Designing an antibody Fv against a putative restriction endonuclease

The target is a putative restriction endonuclease from Actinomycetes.

Target sequence: MPIHTRRHGRVQGGERDRTLERRCYARAGIPLYLLCDRELETVTLHSEPGSNDYRTVLSVTYGKSLLLPEPFGFELETADLI

Starting Fv, numbered sequentially along each chain: VH: EVQLVQSGAEVKKPGSSVKVSCKASGGTYNFYAISWVRQAPGQGLEWMGVIIRQLGFTDYAQKFQGRVTITADESTSTAYMELSSLRSEDTAVYYCARKEYPYDGKLKFYWGQGTLVTVSS VL: NFMLTQPHSVSESPGKTVTISCTRSSGSIGINYVQWYQQRPGSAPTTVIYRDSNRPSGVPDRFSGSIDSSSNSASLTISGLKTEDEADYYCQSFDSSLGERVFGGGTKLTVL

A model of the two together, with the target as the first chain:
Amino acid sequence: MPIHTRRHGRVQGGERDRTLERRCYARAGIPLYLLCDRELETVTLHSEPGSNDYRTVLSVTYGKSLLLPEPFGFELETADLI
Amino acid sequence: EVQLVQSGAEVKKPGSSVKVSCKASGGTYNFYAISWVRQAPGQGLEWMGVIIRQLGFTDYAQKFQGRVTITADESTSTAYMELSSLRSEDTAVYYCARKEYPYDGKLKFYWGQGTLVTVSS
Amino acid sequence: NFMLTQPHSVSESPGKTVTISCTRSSGSIGINYVQWYQQRPGSAPTTVIYRDSNRPSGVPDRFSGSIDSSSNSASLTISGLKTEDEADYYCQSFDSSLGERVFGGGTKLTVL
């Protein structure tokens, strides 16, 4: 799939695990990585995978629209994710 | 235009499971989300969960965690909602609702006709 | 979490205008988008407003949605009422802290 979606609730210490997972997907060349964070009430898109991590990041507050770049090319309603 | 056709009414015993289908006909290749919403007799609407297959995303309302499974089969354009450990208070009409994202147009919304599930001894 | 409160029923004559309110109990109504659904008796719901004020294709422009920050409410306004508008109307928003969708209790619109 051209996108991987990760959900996060409130868990102390979980940030390192999310970072390691995201970097694995970037190294595997998965174009998009989407983080739905219920604690921060944000949806974060990582794009442009590099050798160790994604090179581009965009965050919106939950419930706002988020542009998904190609191959999608539309404004996703982030309310559908949480 | 998409039409959503749901499977027929079911009568179930407490403790059993039900699996409701929602087939899209006349569909497009647009990105879409499928939600499941239920309505007990004489009551309002209650959201159960959502699937967005193109994102590999599925989520459920906290009330239904552990009892509901929402899946989709893209080859048949059919979404499914399975509810286990049925109780009498699960008696309701179950609806699928589709939100479509046309590439450069307004969002489109479709609702299935509903599936009555009756749970009685 | 929060509740959305709607009047139980409203009524108005054909050709007139009705407004159905949807008041959020805590937190700002403007934080998350509000949708409105119409459900005619014996029928499935249909979506008549999304993102506070947008109409899907096929919904007449006599349906409009708005947000009022001062009363912490959303409103569905139906002008030029027709007998076919007689239905139950539900507002819906999101509780982003719980990841839940919240529905109002519904309003029965009678067109007399």

All structures and outcomes here are computed predictions about the binding interface, not measurements.

Step 1. Are heavy-chain F31Y and Y103N together expected to increase the affinity of the starting design for the target?

Result: No; about the same affinity is expected, and the starting design remains the running best. In CDR-H1, Tyr31 still lies against target Phe72 and Phe74 but loses Leu76. In CDR-H3, the shorter Asn103 gives up the tyrosine's hydrogen bond to target Glu70 and only grazes Gly73. Heavy-chain Leu55 picks up target Phe72 and Leu76, which may offset these losses.

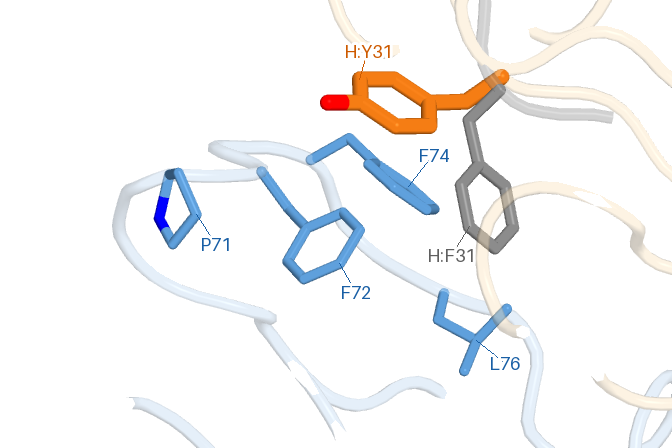
Heavy-chain F31Y near target Phe72, Phe74 and Leu76, with the old side chain in gray, the new one in orange and target residues in blue. Here and below, any dashes link polar atoms that lie close in one sampled model; the text follows the consensus of the predictions, so the two can differ.

Step 2. By your best estimate, do heavy-chain A33V and Y101H with light-chain D95L strengthen, weaken or preserve binding?

Result: They weaken it, by this estimate, and are dropped. Heavy-chain Tyr101 rests on target Phe74, Leu76 and Glu77 and hydrogen-bonds to Asp80 and the Glu77 backbone. Histidine loses Leu76 and those bonds, bonding to the target Glu75 backbone instead. Heavy-chain Val33 fits more closely against target Asp80, while light-chain Leu95 loses a faint contact with target Tyr62. Losing the tyrosine's reach is a plausible cause, though it is not tested alone.

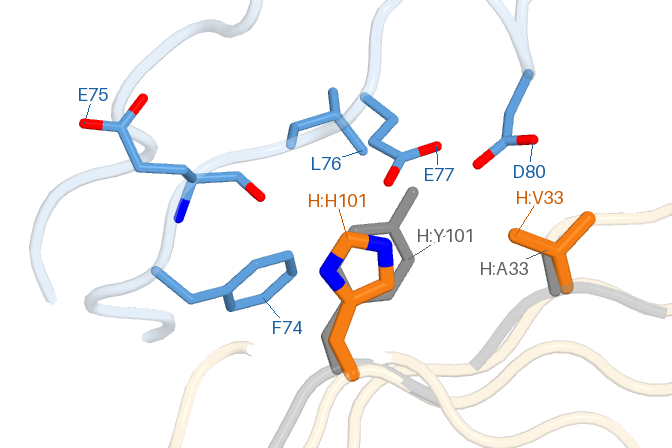
Heavy-chain Y101H and A33V with target Phe74, Glu75, Leu76, Glu77 and Asp80.

Step 3. What is the expected affinity change for the variant with heavy-chain R53P and T58A?

Result: An increase is expected, and both CDR-H2 changes enter the running best. Arg53 only brushes target Met1, and Pro53 has no steady contact. Ala58 keeps the hydrogen bond to target Arg7, which is made through the binder's backbone. Elsewhere, heavy-chain Ala33 settles against target Asp80, but heavy-chain Asp59 loses its salt bridge to target Arg7. The contacts do not clearly explain the gain.

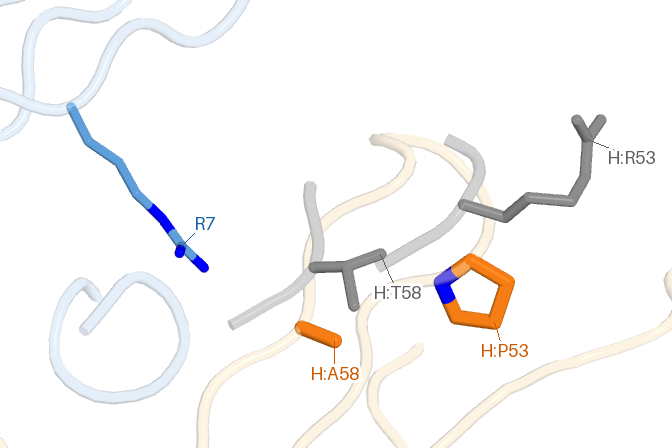
Heavy-chain T58A and R53P with target Arg7.

Step 4. What consequence are heavy-chain P53Y and A58I predicted to have for binding?

Result: Predicted binding becomes weaker, so the running best keeps Pro53 and Ala58. Tyr53 finds no steady partner, and Ile58 makes the same backbone bond to target Arg7. These contacts leave the decline unexplained, though the bulkier side chains may suit the loop's shape less well.

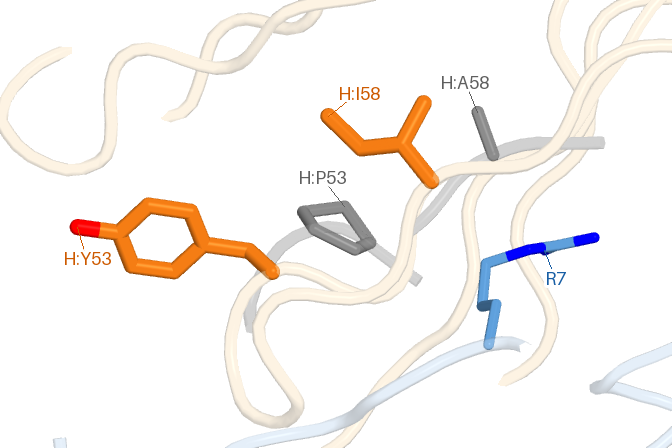
Heavy-chain A58I and P53Y with target Arg7.

Step 5. Which tag fits the variant with heavy-chain D104G and light-chain G99L: better, worse or tie?

Result: Better, as predicted, and both changes are carried forward. In CDR-L3, Gly99 hardly reaches target Arg38, Tyr62 and Ile82, whereas leucine nestles against them, probably filling a partly hydrophobic space. Heavy-chain Asp104 has no steady contact, but Gly104 forms a backbone-to-backbone hydrogen bond with target Gly73, perhaps helped by glycine's flexibility. Either change, or both, could supply the gain.

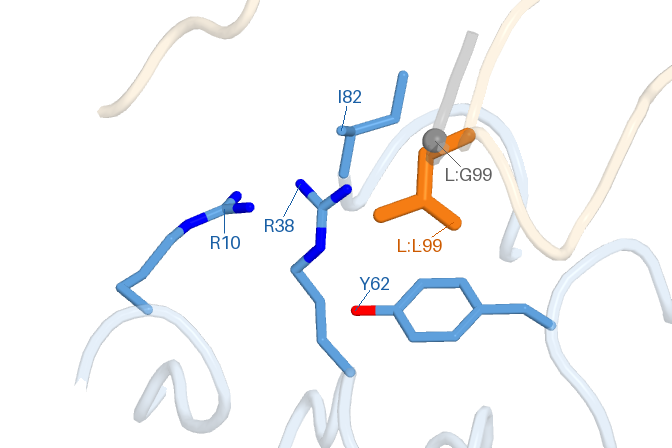
Light-chain G99L with target Arg10, Arg38, Tyr62 and Ile82.

Step 6. Is heavy-chain Y103N with light-chain L99F and R101L expected to increase affinity?

Result: No; a decrease is expected, and the running best stands. Light-chain Leu101 touches target Ile82 but cannot reproduce arginine's salt bridge to Asp80 or its hydrogen bond to the Ala79 backbone. Heavy-chain Asn103 loses target Glu70 and Gly73, and neighboring Gly104 loses its backbone bond. Light-chain Phe99 keeps the leucine's partners, so the lost polar contacts seem the likelier cause.

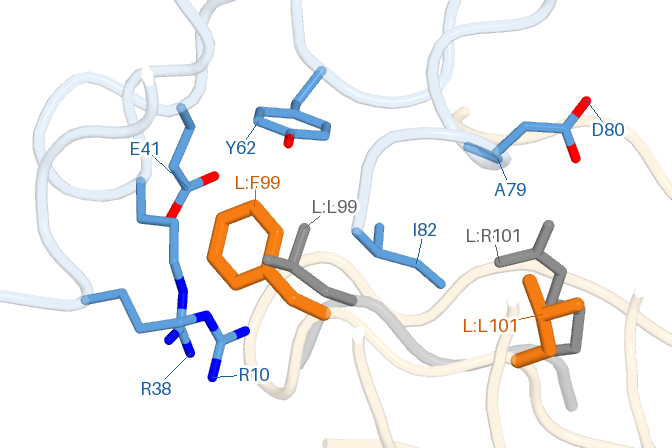
Light-chain L99F and R101L with target Arg38, Tyr62, Ala79, Asp80 and Ile82.

Step 7. Would you estimate that heavy-chain P102L, Y103K and L107K strengthen, weaken or preserve binding?

Result: They strengthen it greatly, by this estimate, and these CDR-H3 changes all join the running best. Leu107 only skims target Glu77, while Lys107 lies against it and forms a salt bridge. Neither Leu102 nor Lys103 has a steady contact, so the proline's faint contacts and the tyrosine's hold on target Glu70, Phe72 and Gly73 are given up. Pairing a positive charge with target Glu77 is the most evident explanation, although the combined changes prevent sure credit.

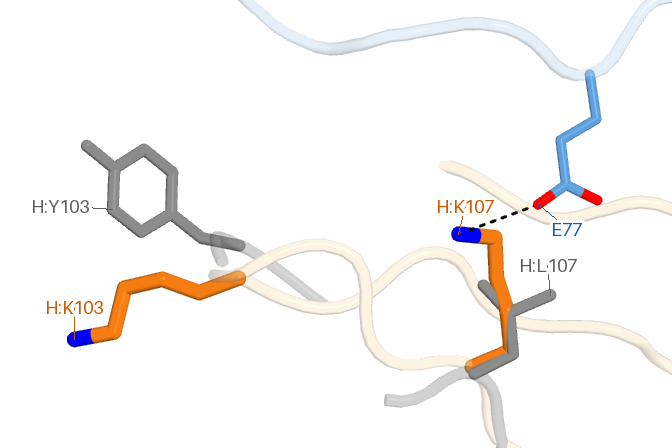
Heavy-chain Y103K and L107K with target Glu77, the old binder laid onto the new pose.

Step 8. What affinity change is expected from heavy-chain D59Y and Y101H?

Result: A large decrease is expected, and neither change is kept. The variant cannot be placed on the target with confidence, so its contacts are unknown. In the running best, heavy-chain Asp59 forms salt bridges with target Arg7 and Arg38, which a neutral tyrosine cannot do. Removing that charge along with heavy-chain Tyr101, the partner of target Glu77 and Asp80, may loosen separate anchors at once.

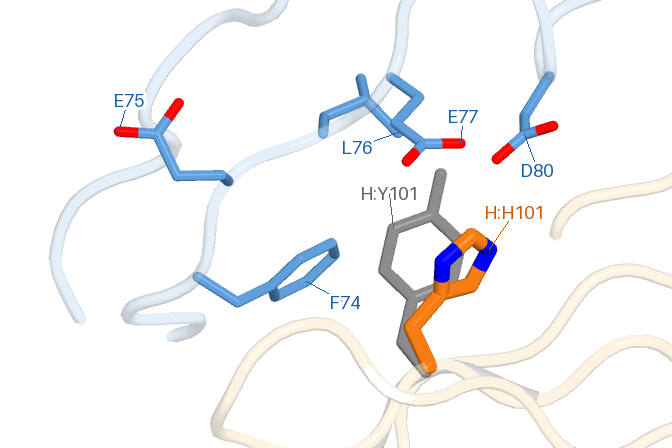
Heavy-chain Y101H with target Phe74, Leu76, Glu77 and Asp80.

Step 9. What do heavy-chain P53H and light-chain I31S and L99G do to predicted binding?

Result: Binding becomes much weaker in the prediction, and the changes are discarded. Light-chain Leu99 sits against target Arg38, Glu41, Tyr62 and Ile82, with a backbone hydrogen bond to Arg38; glycine retains only a trace of the Ile82 contact. Heavy-chain His53 and light-chain Ser31 make little or no contact, like the residues they replace. The space vacated by leucine is the likeliest cost, consistent with step 5.

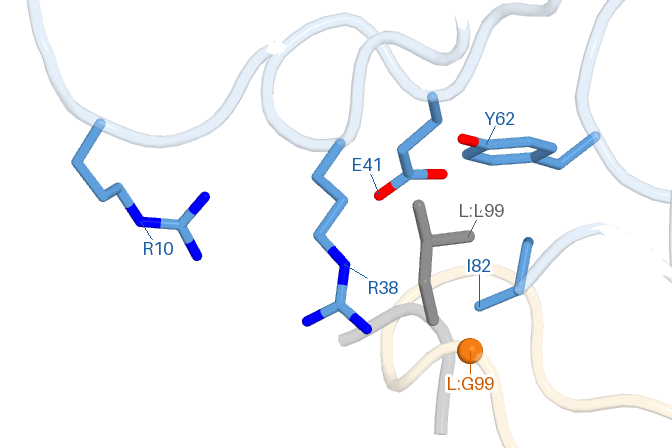
Light-chain L99G with target Arg38, Glu41, Tyr62 and Ile82.

Step 10. Is the variant with heavy-chain L55I and D59R and light-chain R101L better, worse or a tie?

Result: Far worse in the prediction, leaving the running best as it is. Heavy-chain Arg59 reaches target Ile82, but replaces the aspartate's salt bridges with a positive charge near target Arg38, which probably repels it. Heavy-chain Ile55 loses target Ile3, Thr5 and Leu76, and light-chain Leu101 loses the arginine's bond to the target Ile82 backbone. The whole binder also shifts, making the effects hard to separate.

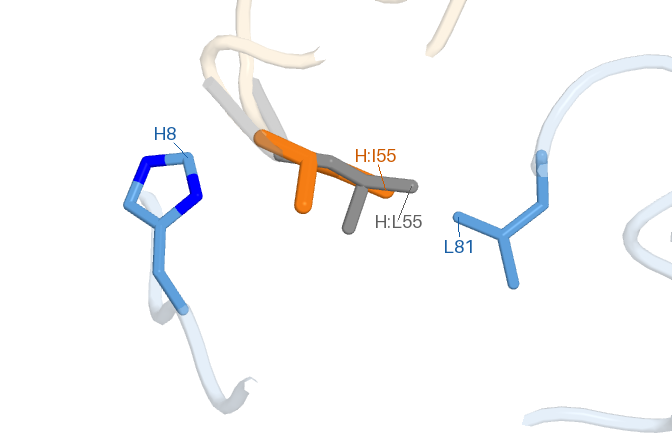
Heavy-chain L55I with target His8 and Leu81, the old binder laid onto the new pose.

Step 11. Are heavy-chain P53N and L55H expected to raise affinity for the target?

Result: No; a large decrease is expected, and both are dropped. Leu55 lies against the hydrophobic target residues Ile3 and Leu76 and makes a backbone hydrogen bond to Thr5. The more polar His55 merely rests on target Thr5, and heavy-chain Phe57 and Ala58 lose contacts too. Asn53 has no steady partner. A poorer hydrophobic fit may be responsible, as may a loop reshaped without its proline.

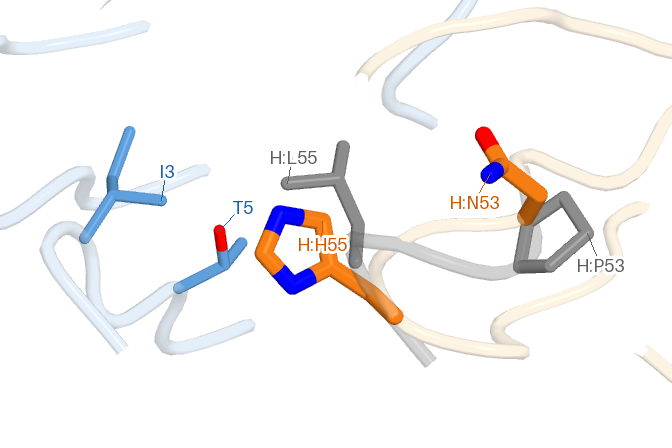
Heavy-chain L55H and P53N with target Ile3 and Thr5, the old binder laid onto the new pose.

Step 12. What is your best estimate for heavy-chain P53S and F57N: do they strengthen, weaken or preserve binding?

Result: They weaken it greatly, by this estimate, and the running best holds. The Phe57 ring spans target Thr5, Arg7, Cys36 and Leu81, while small, polar asparagine reaches only Arg7. Heavy-chain Leu55 also loses its contacts, suggesting that the ring helps seat this stretch of CDR-H2. Ser53 makes no steady contact but could contribute through loop shape.

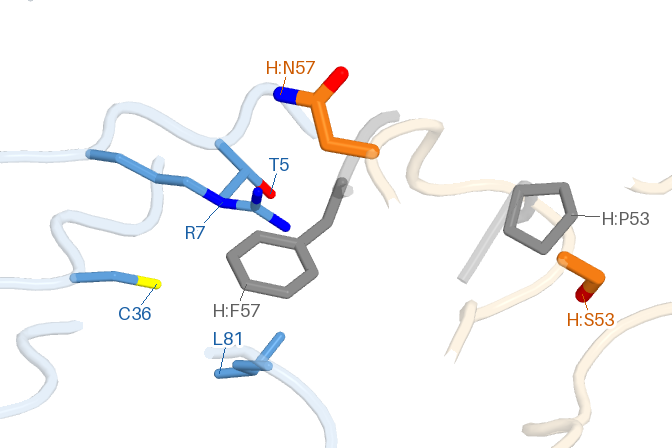
Heavy-chain F57N and P53S with target Thr5, Arg7, Cys36 and Leu81.

Step 13. What is the expected affinity change for light-chain R51N and L99D?

Result: A large decrease is expected, so neither is adopted. No reliable arrangement of the complex emerges, leaving only the old contacts to reason from. In CDR-L2, neutral Asn51 cannot keep the arginine's salt bridge to target Glu77. Asp99 might pair with target Arg38, but it would also put a negative charge near target Glu41 and offer little hydrophobic surface to Tyr62 and Ile82.

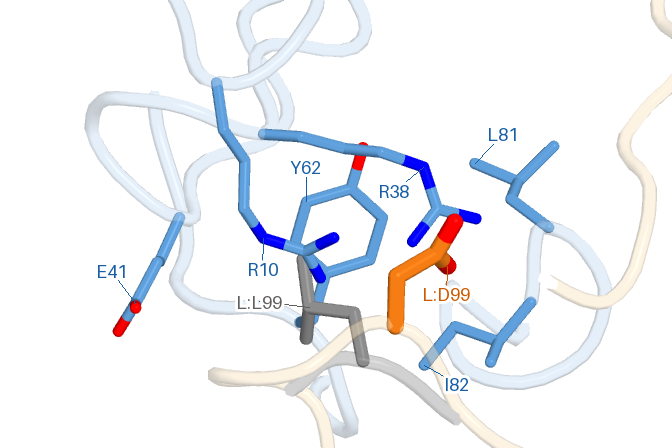
Light-chain L99D with target Arg38, Glu41, Tyr62 and Ile82, the variant laid onto the earlier design's pose.

Step 14. What consequence do light-chain L98V and L99G have for modelled binding?

Result: Modelled binding becomes much weaker, and the running best keeps both leucines. Val98 loses the backbone hydrogen bond to target Arg10. Gly99 again gives up target Arg38, Glu41 and Tyr62 and scarcely meets Ile82. The echo of step 9 supports a need for a substantial side chain at light-chain position 99, though L98V may add to the loss.

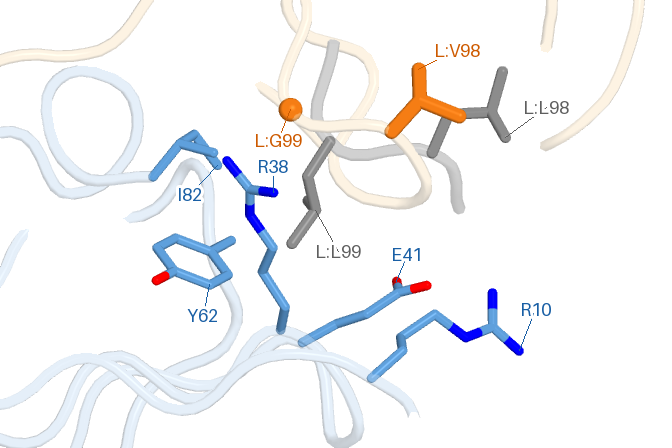
Light-chain L99G and L98V with target Arg10, Arg38, Glu41, Tyr62 and Ile82.

Step 15. How would you tag heavy-chain Q54F with light-chain S97H: better, worse or tie?

Result: A predicted tie, so the changes are not carried forward. Both original residues touch the target only lightly. Heavy-chain Phe54 now meets the rings of target Phe72 and Phe74, and light-chain His97 makes a backbone hydrogen bond to target Arg10. However, heavy-chain Phe31 loses target Leu76, and heavy-chain Phe57 loses target Thr5 and Cys36. The gains and losses may cancel.

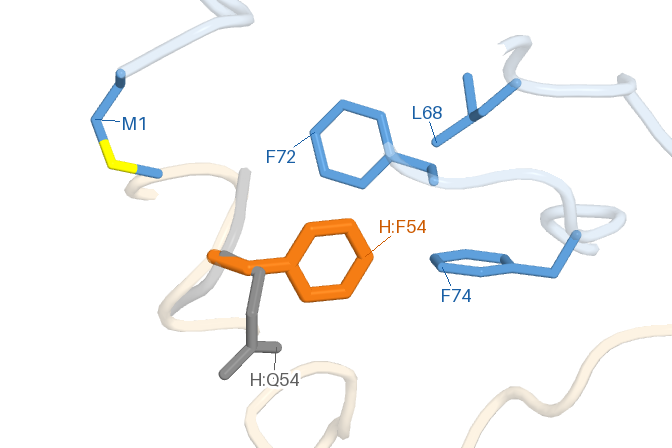
Heavy-chain Q54F with target Met1, Leu68, Phe72 and Phe74.

Step 16. Are heavy-chain I52R, F57L and Y101L expected to increase affinity?

Result: No; a large decrease is expected, and the running best is unchanged. Ile52 rests on target Asp80; arginine bonds to that residue's backbone and touches target Leu81, but brings its charge close to target Arg7. Leu57 loses target Cys36 and Leu81. Leu101 has only a backbone bond with target Glu77, without the tyrosine's packing or its bond to Asp80. Charge repulsion and the missing aromatic rings could each contribute.

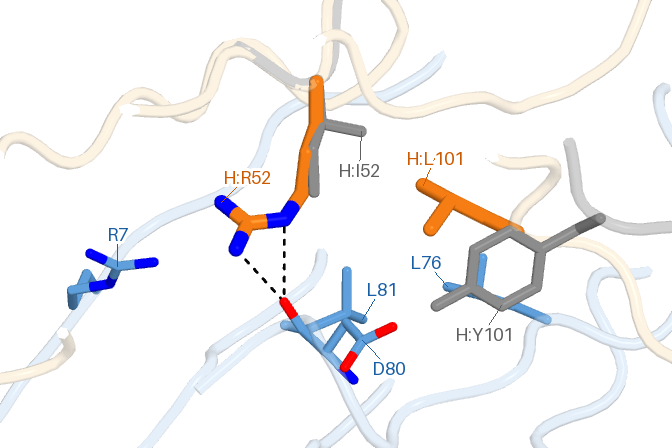
Heavy-chain Y101L and I52R with target Arg7, Leu76, Asp80 and Leu81, the old binder laid onto the new pose.

Step 17. By your estimate, do heavy-chain I52L and light-chain R101Q strengthen, weaken or preserve binding?

Result: They weaken it greatly, by this estimate, and are not kept. Heavy-chain Leu52 leans on target Leu81 instead of Asp80. Light-chain Gln101 bonds to the target Ala79 backbone, giving up the arginine's packing and hydrogen bond at target Ile82. Nearby, light-chain Leu98 loses its bond to target Arg10. Isoleucine's branching, arginine's length and charge, or both may matter at this end of the target.

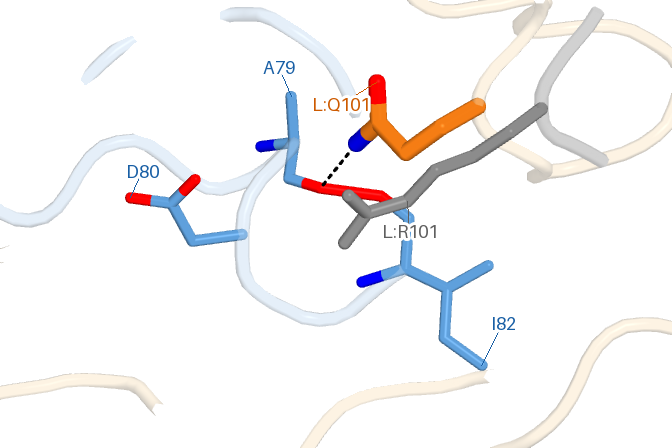
Light-chain R101Q with target Ala79, Asp80 and Ile82.

The overall best is the design from step 7, carrying heavy-chain R53P, T58A, P102L, Y103K, D104G and L107K with light-chain G99L. It is predicted to bind far better than the starting design, and its interface is modelled with confidence.

Final sequence: VH: EVQLVQSGAEVKKPGSSVKVSCKASGGTYNFYAISWVRQAPGQGLEWMGVIIPQLGFADYAQKFQGRVTITADESTSTAYMELSSLRSEDTAVYYCARKEYLKGGKKKFYWGQGTLVTVSS VL: NFMLTQPHSVSESPGKTVTISCTRSSGSIGINYVQWYQQRPGSAPTTVIYRDSNRPSGVPDRFSGSIDSSSNSASLTISGLKTEDEADYYCQSFDSSLLERVFGGGTKLTVL

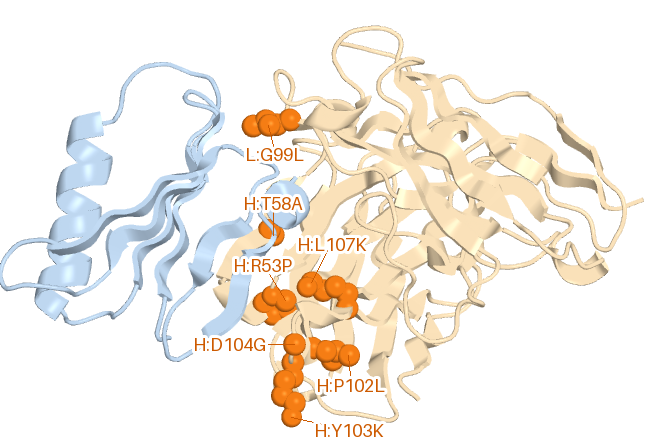
The whole final complex, with the target in pale blue, the binder in pale orange and side chains that differ from the start as orange spheres.

The predictions favor a binder that matches the target's charges. Target Glu77 and Asp80 call for positive side chains: heavy-chain Lys99 pairs with both, and heavy-chain Lys107 and light-chain Arg51 pair with Glu77. Target Arg7 and Arg38 call for a negative one, heavy-chain Asp59. At light-chain position 101, the favored designs keep a long arginine that reaches the backbone at the target's C-terminal end.

They also favor well-fitted hydrophobic side chains. On the heavy chain, these are aromatic Phe57 against target Thr5, Arg7, Cys36 and Leu81, Leu55 against target Ile3 and Leu76, Ile52 against target Asp80, and an aromatic ring at position 31 against target Phe72 and Phe74. Heavy-chain Tyr101 supplies both a ring and hydrogen bonds. Light-chain Leu99 fills the space by target Arg38, Tyr62 and Ile82, supported by light-chain Phe94 and Leu98. Heavy-chain position 103 appears more forgiving.

Because the changes come in groups, advice on any single position is an inference. With that limit, the predictions disfavor arginine at heavy-chain 52 or 59, smaller side chains at heavy-chain 57 or 101, glycine or aspartate at light-chain 99, and neutral replacements for light-chain Arg51 or Arg101. They also favor leaving heavy-chain Leu55 and Pro53 in place, although contacts do not explain the preference for proline.